Substitutions in an antibody Fv against a colicin-like immunity protein

The target is a self-protective colicin-like immunity protein from Oxalobacteraceae, or possibly one domain of it.

Target sequence: MSEKLLRFVEEFLATESNAEVFADEFIKRWKKEGASGLALSDNPQLSEVLSSTFCLADMYNPDADRESYELDEHKLRVEIRKLIDGILLRSSA

Its site is mostly helical, running from W30 and K31 to L40 and from E48 to M59, with an adjoining loop where D65, E67 and E70 surround Y69. The binder is an Fv with a heavy chain (HC) and a light chain (LC).

Starting Fv: VH: QVQLVQSGAEVKKPGSSVKVSCKASGGSHVTYLLSWVRQAPGQGLEWMGGILPHFGITNYAQKFQGRVTITADESTSTAYMELSSLRSEDTAVYYCARILFTYHDDEETVWGKGTTVTVSS VL: QSVLTQPPSVSAAPGQKVTISCSGSSSLIGDHGVSWYQQLPGTAPKLLIYDNGRRASGIPDRFSGSKSGTSATLGITGLQTGDEADYYCGTHGPRGLLSPVFGGGTKLTVL

In silico complex, binder last:
């Protein structure tokens, strides 16, 4: 059950917390939930949000040498927000 | 189970372009990296580029930068790879693959059957 | 350059065990999960192992994977003539998901 991990994502979006710390910790927690089997209880919408967030966090690069496909903090936050609004708000109607 | 269905074999002349399609059918998740990987006769796997279709984010191997364009149409669950300025050494089998080194679900990693492209005069 | 190194070939008799190695840098194998693919003659690659040691759906338990440091290993026990194939390791590249790297492949011959 990954509701704590979703709350962690929502907290990142609601605050000015450090993006590098968020990305590293999200990846760590997401991998741990997969390895333990806890993610198997996630509904399809939650699973999509969390796996998509993993992809975005993986592409986050805090340094100026980022490639064109890599994300800075602004783009990371924008894409996560779109993801949550597009998937979770759509299902809550 | 997800299946990737690729377009049919192509025979092309040098200097032309080829556009190969890859359609996903069955259940799928939006988070897949969709890659294009080619294999020349008797050779190993060569990654050409990939796309995250949900985000429209692409990256290409340096060797193909400027000649390859990868796109996706989420409404039809179809991805495309276009390779321009074809040469004889581009003769290969072209695979689409959902290659996500995921820790949650192996059903997201699947390969198409390949599209043979032959470049000959 | 980002390289995954595999032996070009290995062989063993039916019923025996074989291992196939995959070595690379810490920024490849050290930091990322390693996958293994089987390519039977004339077919597309098929996922065998992901995240170092997890078997894909439908893969028998005689296929196994492990990682130690910067070296990953595919193990195959109870070899069958149908296991004769090319085997590739792969992982994220040093910059993550959109820069994957494959090994050069290992041809397994079952004699």
């Amino acid at each position: 059950m990954s509701e704590k991990l979703l709350r962690f994502v929502e907290e990142f979006l609601a605050t000015e917390s450090n993006a590098e710390v968020f990305a590293d910790e999200f990846i760590k927690r997401w991998k741990k939930e997969g390895a333990s089997g806890l993610a198997l209880s996630d509904n399809p919408q939650l699973s999509e949000v969390l796996s998509s967030t993993f992809c975005l966090a993986d592409m986050y690069n805090p340094d100026a040498d980022r490639e064109s496909y890599e994300l800075d903090e602004h783009k990371l936050r924008v894409e996560i927000r779109k993801l949550i609004d597009g998937i979770l708000l759509r299902s809550s109607a | 189970q997800v299946q990737l269905v690729q377009s049919g074999a192509e025979v092309k002349k040098p200097g032309s372009s080829v556009k190969v399609s890859c359609k996903a059918s069955g259940g799928s998740h939006v988070t897949y990296l969709l890659s294009w990987v080619r294999q020349a006769p008797g050779q190993g796997l060569e990654w050409m580029g990939g796309i995250l279709p949900h985000f429209g984010i692409t990256n290409y191997a340096q060797k193909f930068q400027g000649r390859v364009t990868i796109t996706a149409d989420e409404s039809t669950s179809t991805a495309y790879m276009e390779l321009s300025s074809l040469r004889s050494e581009d003769t290969a089998v072209y695979y689409c693959a959902r290659i996500l080194f995921t820790y949650h679900d192996d059903e997201e990693t699947v390969w198409g059957k390949g599209t043979t492209v032959t470049v000959s005069s | 350059q980002s390289v995954l190194t595999q032996p070009p070939s290995v062989s063993a008799a039916p019923g025996q065990k074989v291992t196939i190695s995959c070595s690379g840098s810490s920024s490849l194998i050290g930091d990322h999960g390693v996958s293994w693919y089987q390519q039977l003659p004339g077919t597309a690659p098929k996922l065998l192992i992901y995240d170092n040691g997890r078997r894909a759906s439908g893969i028998p338990d005689r296929f196994s994977g492990s990682k130690s440091g910067t070296s990953a290993t595919l193990g195959i026990t109870g070899l069958q003539t149908g296991d004769e194939a090319d085997y590739y390791c792969g992982t994220h590249g040093p910059r993550g998901l959109l820069s994957p790297v494959f090994g050069g492949g290992t041809k397994l011959t079952v004699l």

Binder residues carry HC or LC and are numbered sequentially along each chain; unprefixed residues are the target's. Every complex here is a model, and every binding outcome is a prediction rather than a measurement. Each step modifies the incumbent, the best design so far.

Step 1. With HC Y103F + LC D31S + LC R95E, binding drops, per model. The variant has no reliable pose, so only its old contacts can guide us. HC Y103 in CDR-H3 hydrogen-bonds to K31, which a phenylalanine side chain cannot do. LC R95 in CDR-L3 forms salt bridges with D65, E67 and E70, which would probably repel a glutamate. LC D31 has no steady contact to lose. The starting Fv stays.

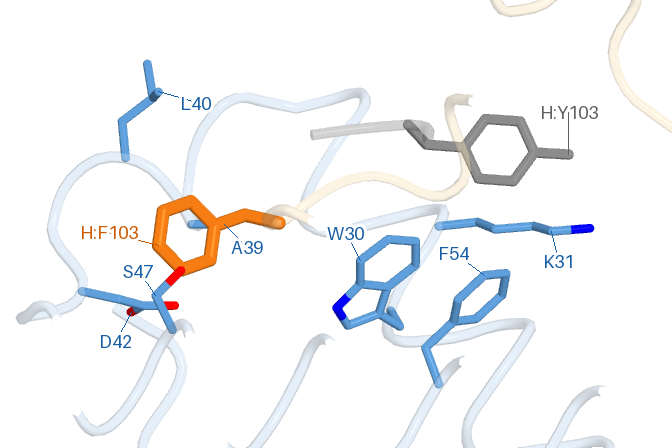
HC Y103F laid onto the earlier pose near W30 and K31, with the old side chain gray, the new one orange and target residues blue. Here and below, any dashes link polar atoms that lie close in one sampled model; the text follows the consensus of the predictions, so the two can differ.

Step 2. Next comes HC V30K + HC H104M, and predicted binding holds. Methionine at HC 104 keeps the histidine's contact with G34 but gives up its packing on W30 and its hydrogen bonds to the W30 and G34 backbone. HC K30 only grazes S47 and S51, while LC L97 picks up F54. Either the lost bonds are worth little or the gains offset them. Neither substitution is kept.

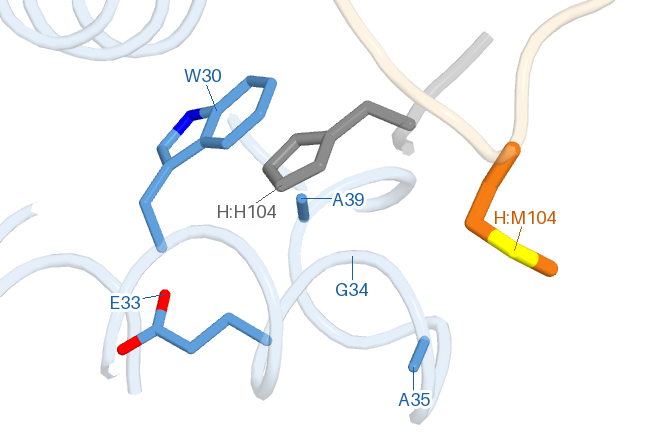
HC H104M beside W30, G34 and A39.

Step 3. Think of HC T58I + HC T102D + HC Y103I + LC L97I as a predicted upgrade to binding. HC 102, formerly just brushing W30, now makes a salt bridge with K31 and packs against F54, while HC 103 relinquishes K31. LC I97 retains the leucine's contacts with C55 and D58 and adds F54. HC 58 still only skims Y69. Charge pairing at K31 and fuller coverage of F54 are plausible contributors, though neither is isolated. This variant becomes the incumbent.

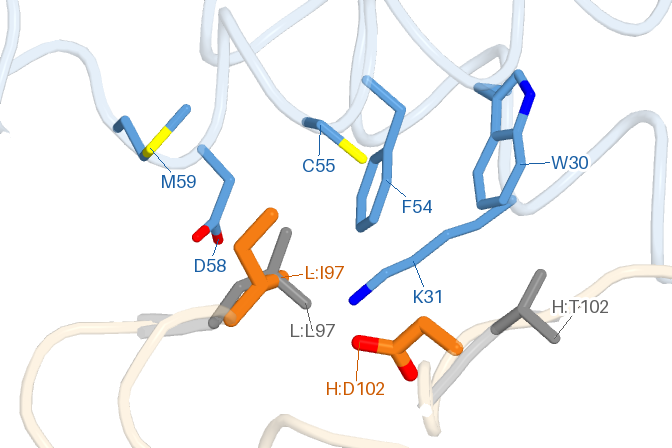
LC L97I and HC T102D with K31, F54, C55 and D58.

Step 4. Against the incumbent, HC T31N + HC L52T + HC L100Y + LC G96P loses heavily on predicted affinity. No dependable pose emerges. In the incumbent, HC T31 in CDR-H1 hydrogen-bonds to E48, and HC L52 in CDR-H2 lies against C55 and M59, a nonpolar patch that a small, polar threonine may cover poorly. The bulkier tyrosine could crowd C55, and proline could constrain CDR-L3 near D58. All are discarded.

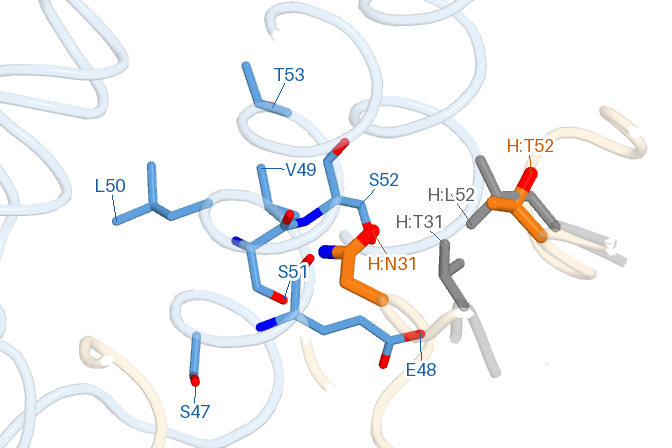
HC T31N and HC L52T laid onto the earlier pose near E48, S51 and S52.

Step 5. Adding HC D106L + LC G33D should make binding tighter, according to the model. LC 33 in CDR-L1 goes from no steady contact to a salt bridge with K31, while HC 106 touches nothing consistently in either form. The pose shifts: HC D102 leaves K31 and F54, HC F101 gains F54 and a backbone hydrogen bond to S51, and HC I103 settles on W30. The benefit may come from this reseating as much as from the new charge pair. Both substitutions carry forward.

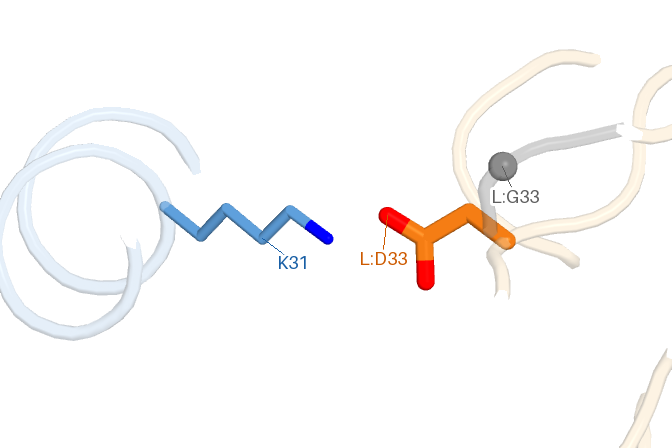
LC G33D with K31.

Step 6. With HC D102N + HC D105T, binding holds steady, per model. HC 102 trades its hydrogen bond to S47 for glancing contact with S47 and S51, and HC 105 comes away from G34. Neither aspartate is in a salt bridge in the incumbent, which may be why their charges seem dispensable. The incumbent stands.

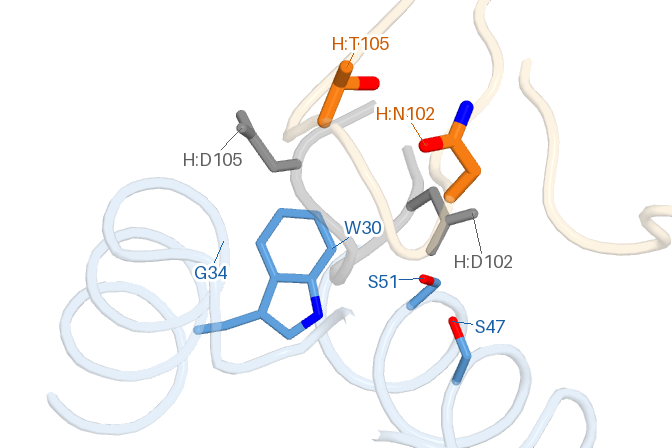
HC D102N and HC D105T near G34, S47 and S51.

Step 7. For HC F101I + HC H104E + LC P94I, predicted binding worsens. HC I101 preserves the contacts with W30, F54 and the S51 hydrogen bond, and even adds C55. HC 104 moves from A39 to L40, and LC 94 remains off the target. Elsewhere, LC R95 loses D65 and HC I103 loses L50. An aromatic ring may suit W30 and F54 better than isoleucine does, but the contacts give no clear explanation. The variant is dropped.

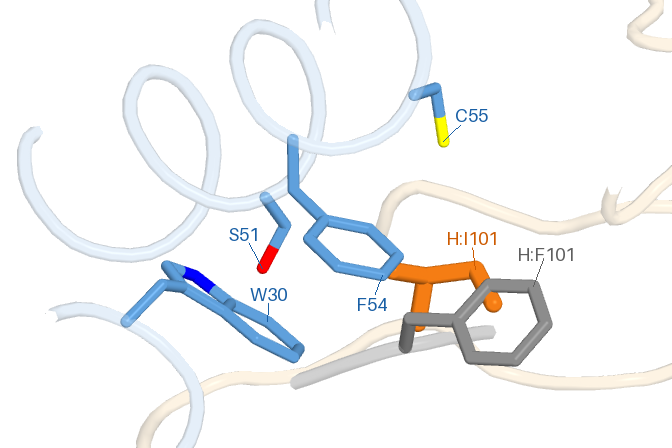
HC F101I with W30, S51, F54 and C55.

Step 8. Think of HC L52I + HC F55H as a large predicted downgrade to binding. HC 52 keeps M59 but loses C55 in this model. HC 55 leaves S52, stays on L56, and reaches L83 and E79, hydrogen-bonding to the latter. HC F101 also loses its bond to S51. A new polar contact apparently does not make up for disturbing how CDR-H2 sits on the helix. The incumbent is unchanged.

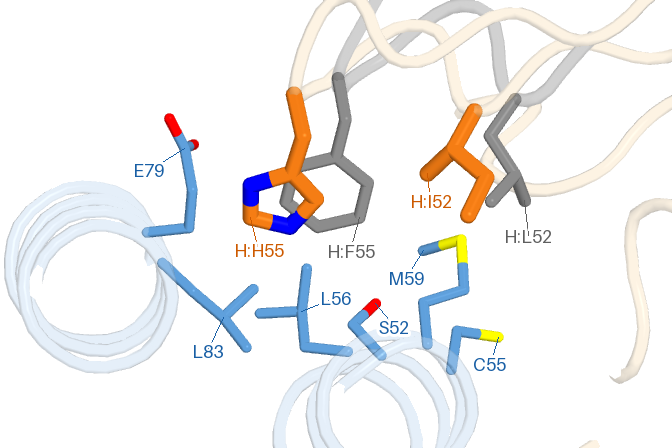
HC F55H and HC L52I with C55, L56, M59 and E79.

Step 9. Against the incumbent, HC T31V + LC R54Q + LC S99T roughly ties on predicted affinity. Valine, shaped like threonine but lacking its hydroxyl, packs against S51 and S52, while the hydrogen bonds from HC 31 to E48 and S52 disappear. LC 54 loses a faint contact with G34 and A35, and LC 99 still skims Y69. HC L52 slips off C55, so that loss need not be costly in itself. Nothing is adopted.

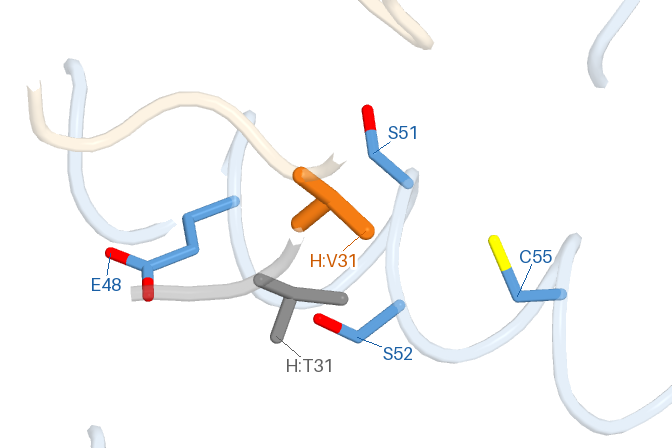
HC T31V beside E48, S51 and S52.

Step 10. Adding HC L52A + HC I58D + HC D102W + LC R54M is expected to make binding much weaker. The model finds no convincing pose. Alanine removes most of the side chain covering C55 and M59, and tryptophan puts a large ring where aspartate hydrogen-bonds to S47. Either could unseat the Fv; the other positions make only marginal contacts beforehand. The set is rejected.

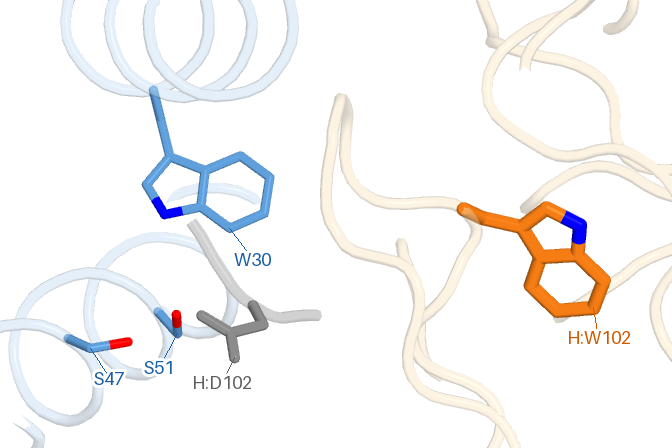
HC D102W laid onto the earlier pose near W30, S47 and S51.

Step 11. With HC H54I + HC H104E + HC E107F, binding rises, per model. HC E104 again exchanges A39 for L40, so this substitution, also present in step 7, is not prohibitive. HC I54 newly brushes E48, S52 and L83, and HC F107 brushes F54. HC L106 gains W30, HC I103 moves from S47, L50 and S51 toward G34, and the LC R95 backbone bonds to Y69. Extra nonpolar surface at the rim may help, though the direct contacts are light. This is the new incumbent.

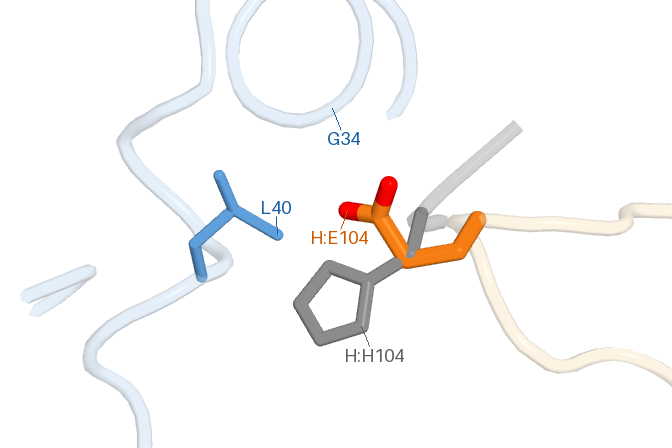
HC H104E near G34 and L40, with the old binder laid onto the new pose.

Step 12. For HC I57F + HC L106D + LC L98I, predicted binding worsens sharply. In the incumbent, HC I57 and LC L98 both lie against M59 and Y69. HC F57 abandons Y69 for L71 and E79, and LC I98 loses M59, suggesting that this shared patch is sensitive to side-chain shape. HC D106 still meets W30, but brings a charge to its largely nonpolar ring. None is retained.

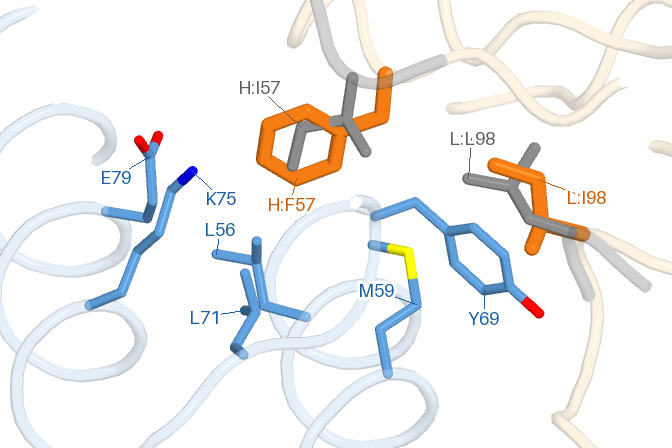
HC I57F and LC L98I with M59, Y69, L71 and E79.

Step 13. Think of HC I57T + HC I103P + HC T109I as neutral for predicted binding. Threonine, beta-branched like isoleucine, keeps HC 57 on both M59 and Y69. HC P103 exchanges W30 and G34 for A39, while HC F101 picks up W30 and HC L106 picks up G34, perhaps compensating. HC 109 stays clear of the target. LC R95 loses contacts with D65, E67 and Y69 at no evident net cost. The incumbent remains.

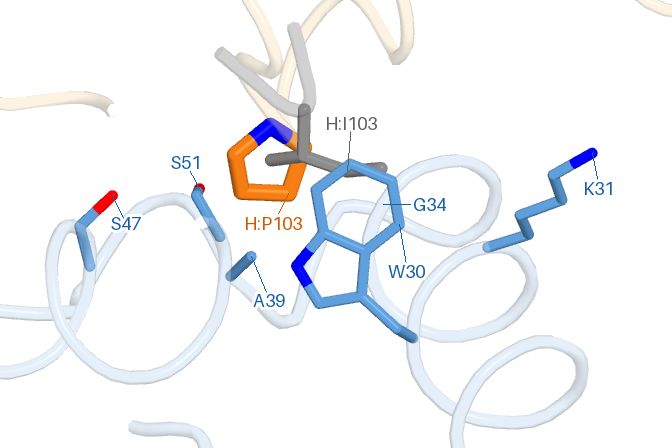
HC I103P near W30, G34 and A39.

Step 14. Against the incumbent, HC N59M + HC I103W + LC I97K + LC L98D loses by a wide margin on predicted affinity. The pose shifts. HC M59 adds the target's M59 to its Y69 contact, and HC W103 extends to A39 and L40. However, LC K97 loses C55 and D58, including the backbone hydrogen bond, and LC D98 leaves M59 and Y69. Replacing these nonpolar CDR-L3 anchors with charges is the likeliest cause. The variant is set aside.

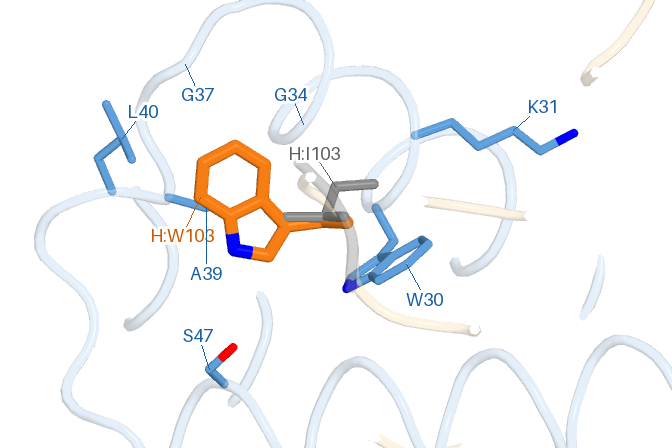
HC I103W with W30, G34, A39 and L40.

Step 15. Adding HC L52I + HC F55T + LC R95N should weaken binding in the model. This time HC I52 holds both C55 and M59, but the small HC T55 keeps only L56 and loses S52. LC N95 retains the backbone bond to Y69 while forfeiting the salt bridges to D65 and E70 and the packing on E67. Reduced helix coverage and lost charge pairing could both contribute. The incumbent is kept.

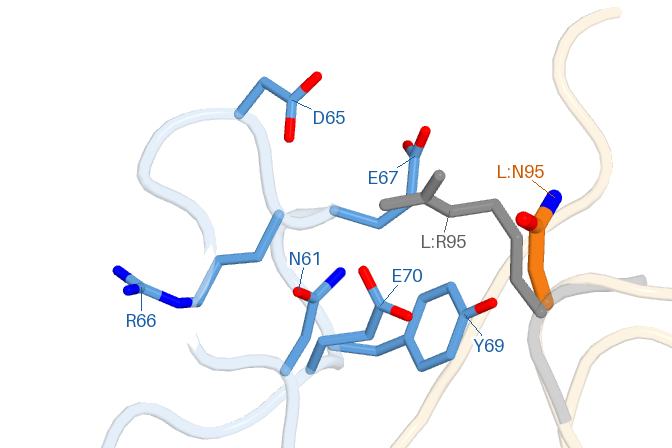
LC R95N with D65, E67, Y69 and E70.

Step 16. With HC N59M + HC I103Q, binding drops, per model. HC Q103 stays on W30 and G34, adds A39 and hydrogen-bonds to the W30 backbone, while HC 59 still touches Y69. LC D51 gains a salt bridge with K31, but HC I57 loses Y69 and LC R95 loses D65 and E67. Step 13 tolerates similar LC R95 losses, so the loosening at Y69 is the better suspect, although unproven. Neither substitution is kept.

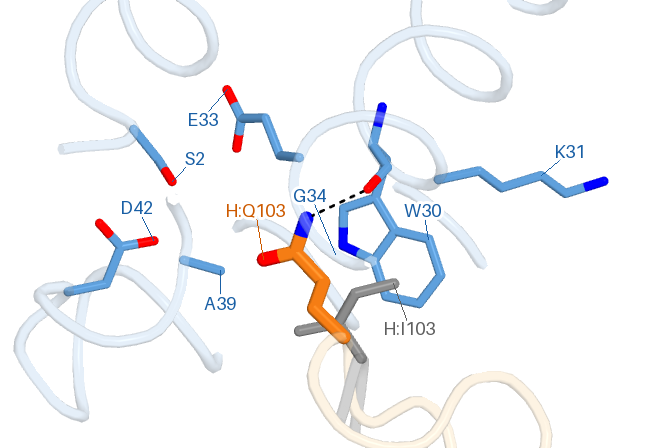
HC I103Q near W30, G34 and A39.

The best design is the one from step 11, with a confident modelled interface and far better predicted binding than the start. It carries HC H54I + T58I + T102D + Y103I + H104E + D106L + E107F and LC G33D + L97I.

Final Fv: VH: QVQLVQSGAEVKKPGSSVKVSCKASGGSHVTYLLSWVRQAPGQGLEWMGGILPIFGIINYAQKFQGRVTITADESTSTAYMELSSLRSEDTAVYYCARILFDIEDLFETVWGKGTTVTVSS VL: QSVLTQPPSVSAAPGQKVTISCSGSSSLIGDHDVSWYQQLPGTAPKLLIYDNGRRASGIPDRFSGSKSGTSATLGITGLQTGDEADYYCGTHGPRGILSPVFGGGTKLTVL

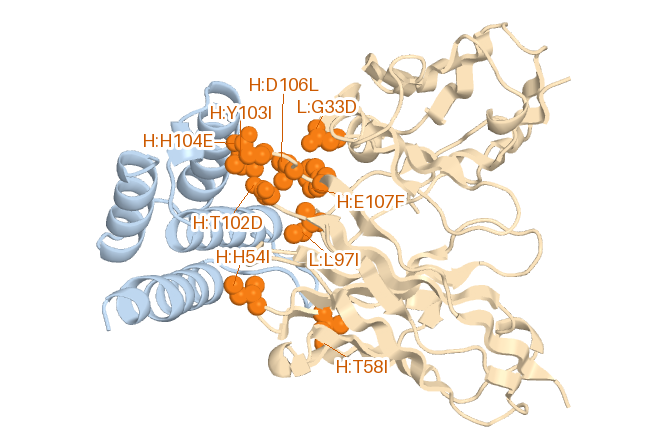
The final complex, with the target pale blue, the binder pale orange and side chains that differ from the start as orange spheres.

The predictions favor nonpolar coverage of the target's S52 to M59 stretch and Y69: leucine at HC 52, phenylalanine at HC 55 and HC 101, a compact branched residue at HC 57, isoleucine at LC 97 and leucine at LC 98. HC I103 and HC L106 cover W30, with HC E104 on L40. Complementary charges flank this core, with LC D33 facing K31 and LC R95 facing the acidic loop.

Because the substitutions come in groups, individual preferences remain inferences. The models argue against charges at LC 97 and LC 98, small or polar replacements at HC 52 and HC 55, a bulky ring at HC 57, and removing the positive charge at LC 95. HC 31 and HC 105 appear more forgiving. Added contacts seem to offer little when the packing on M59 and Y69 is disturbed.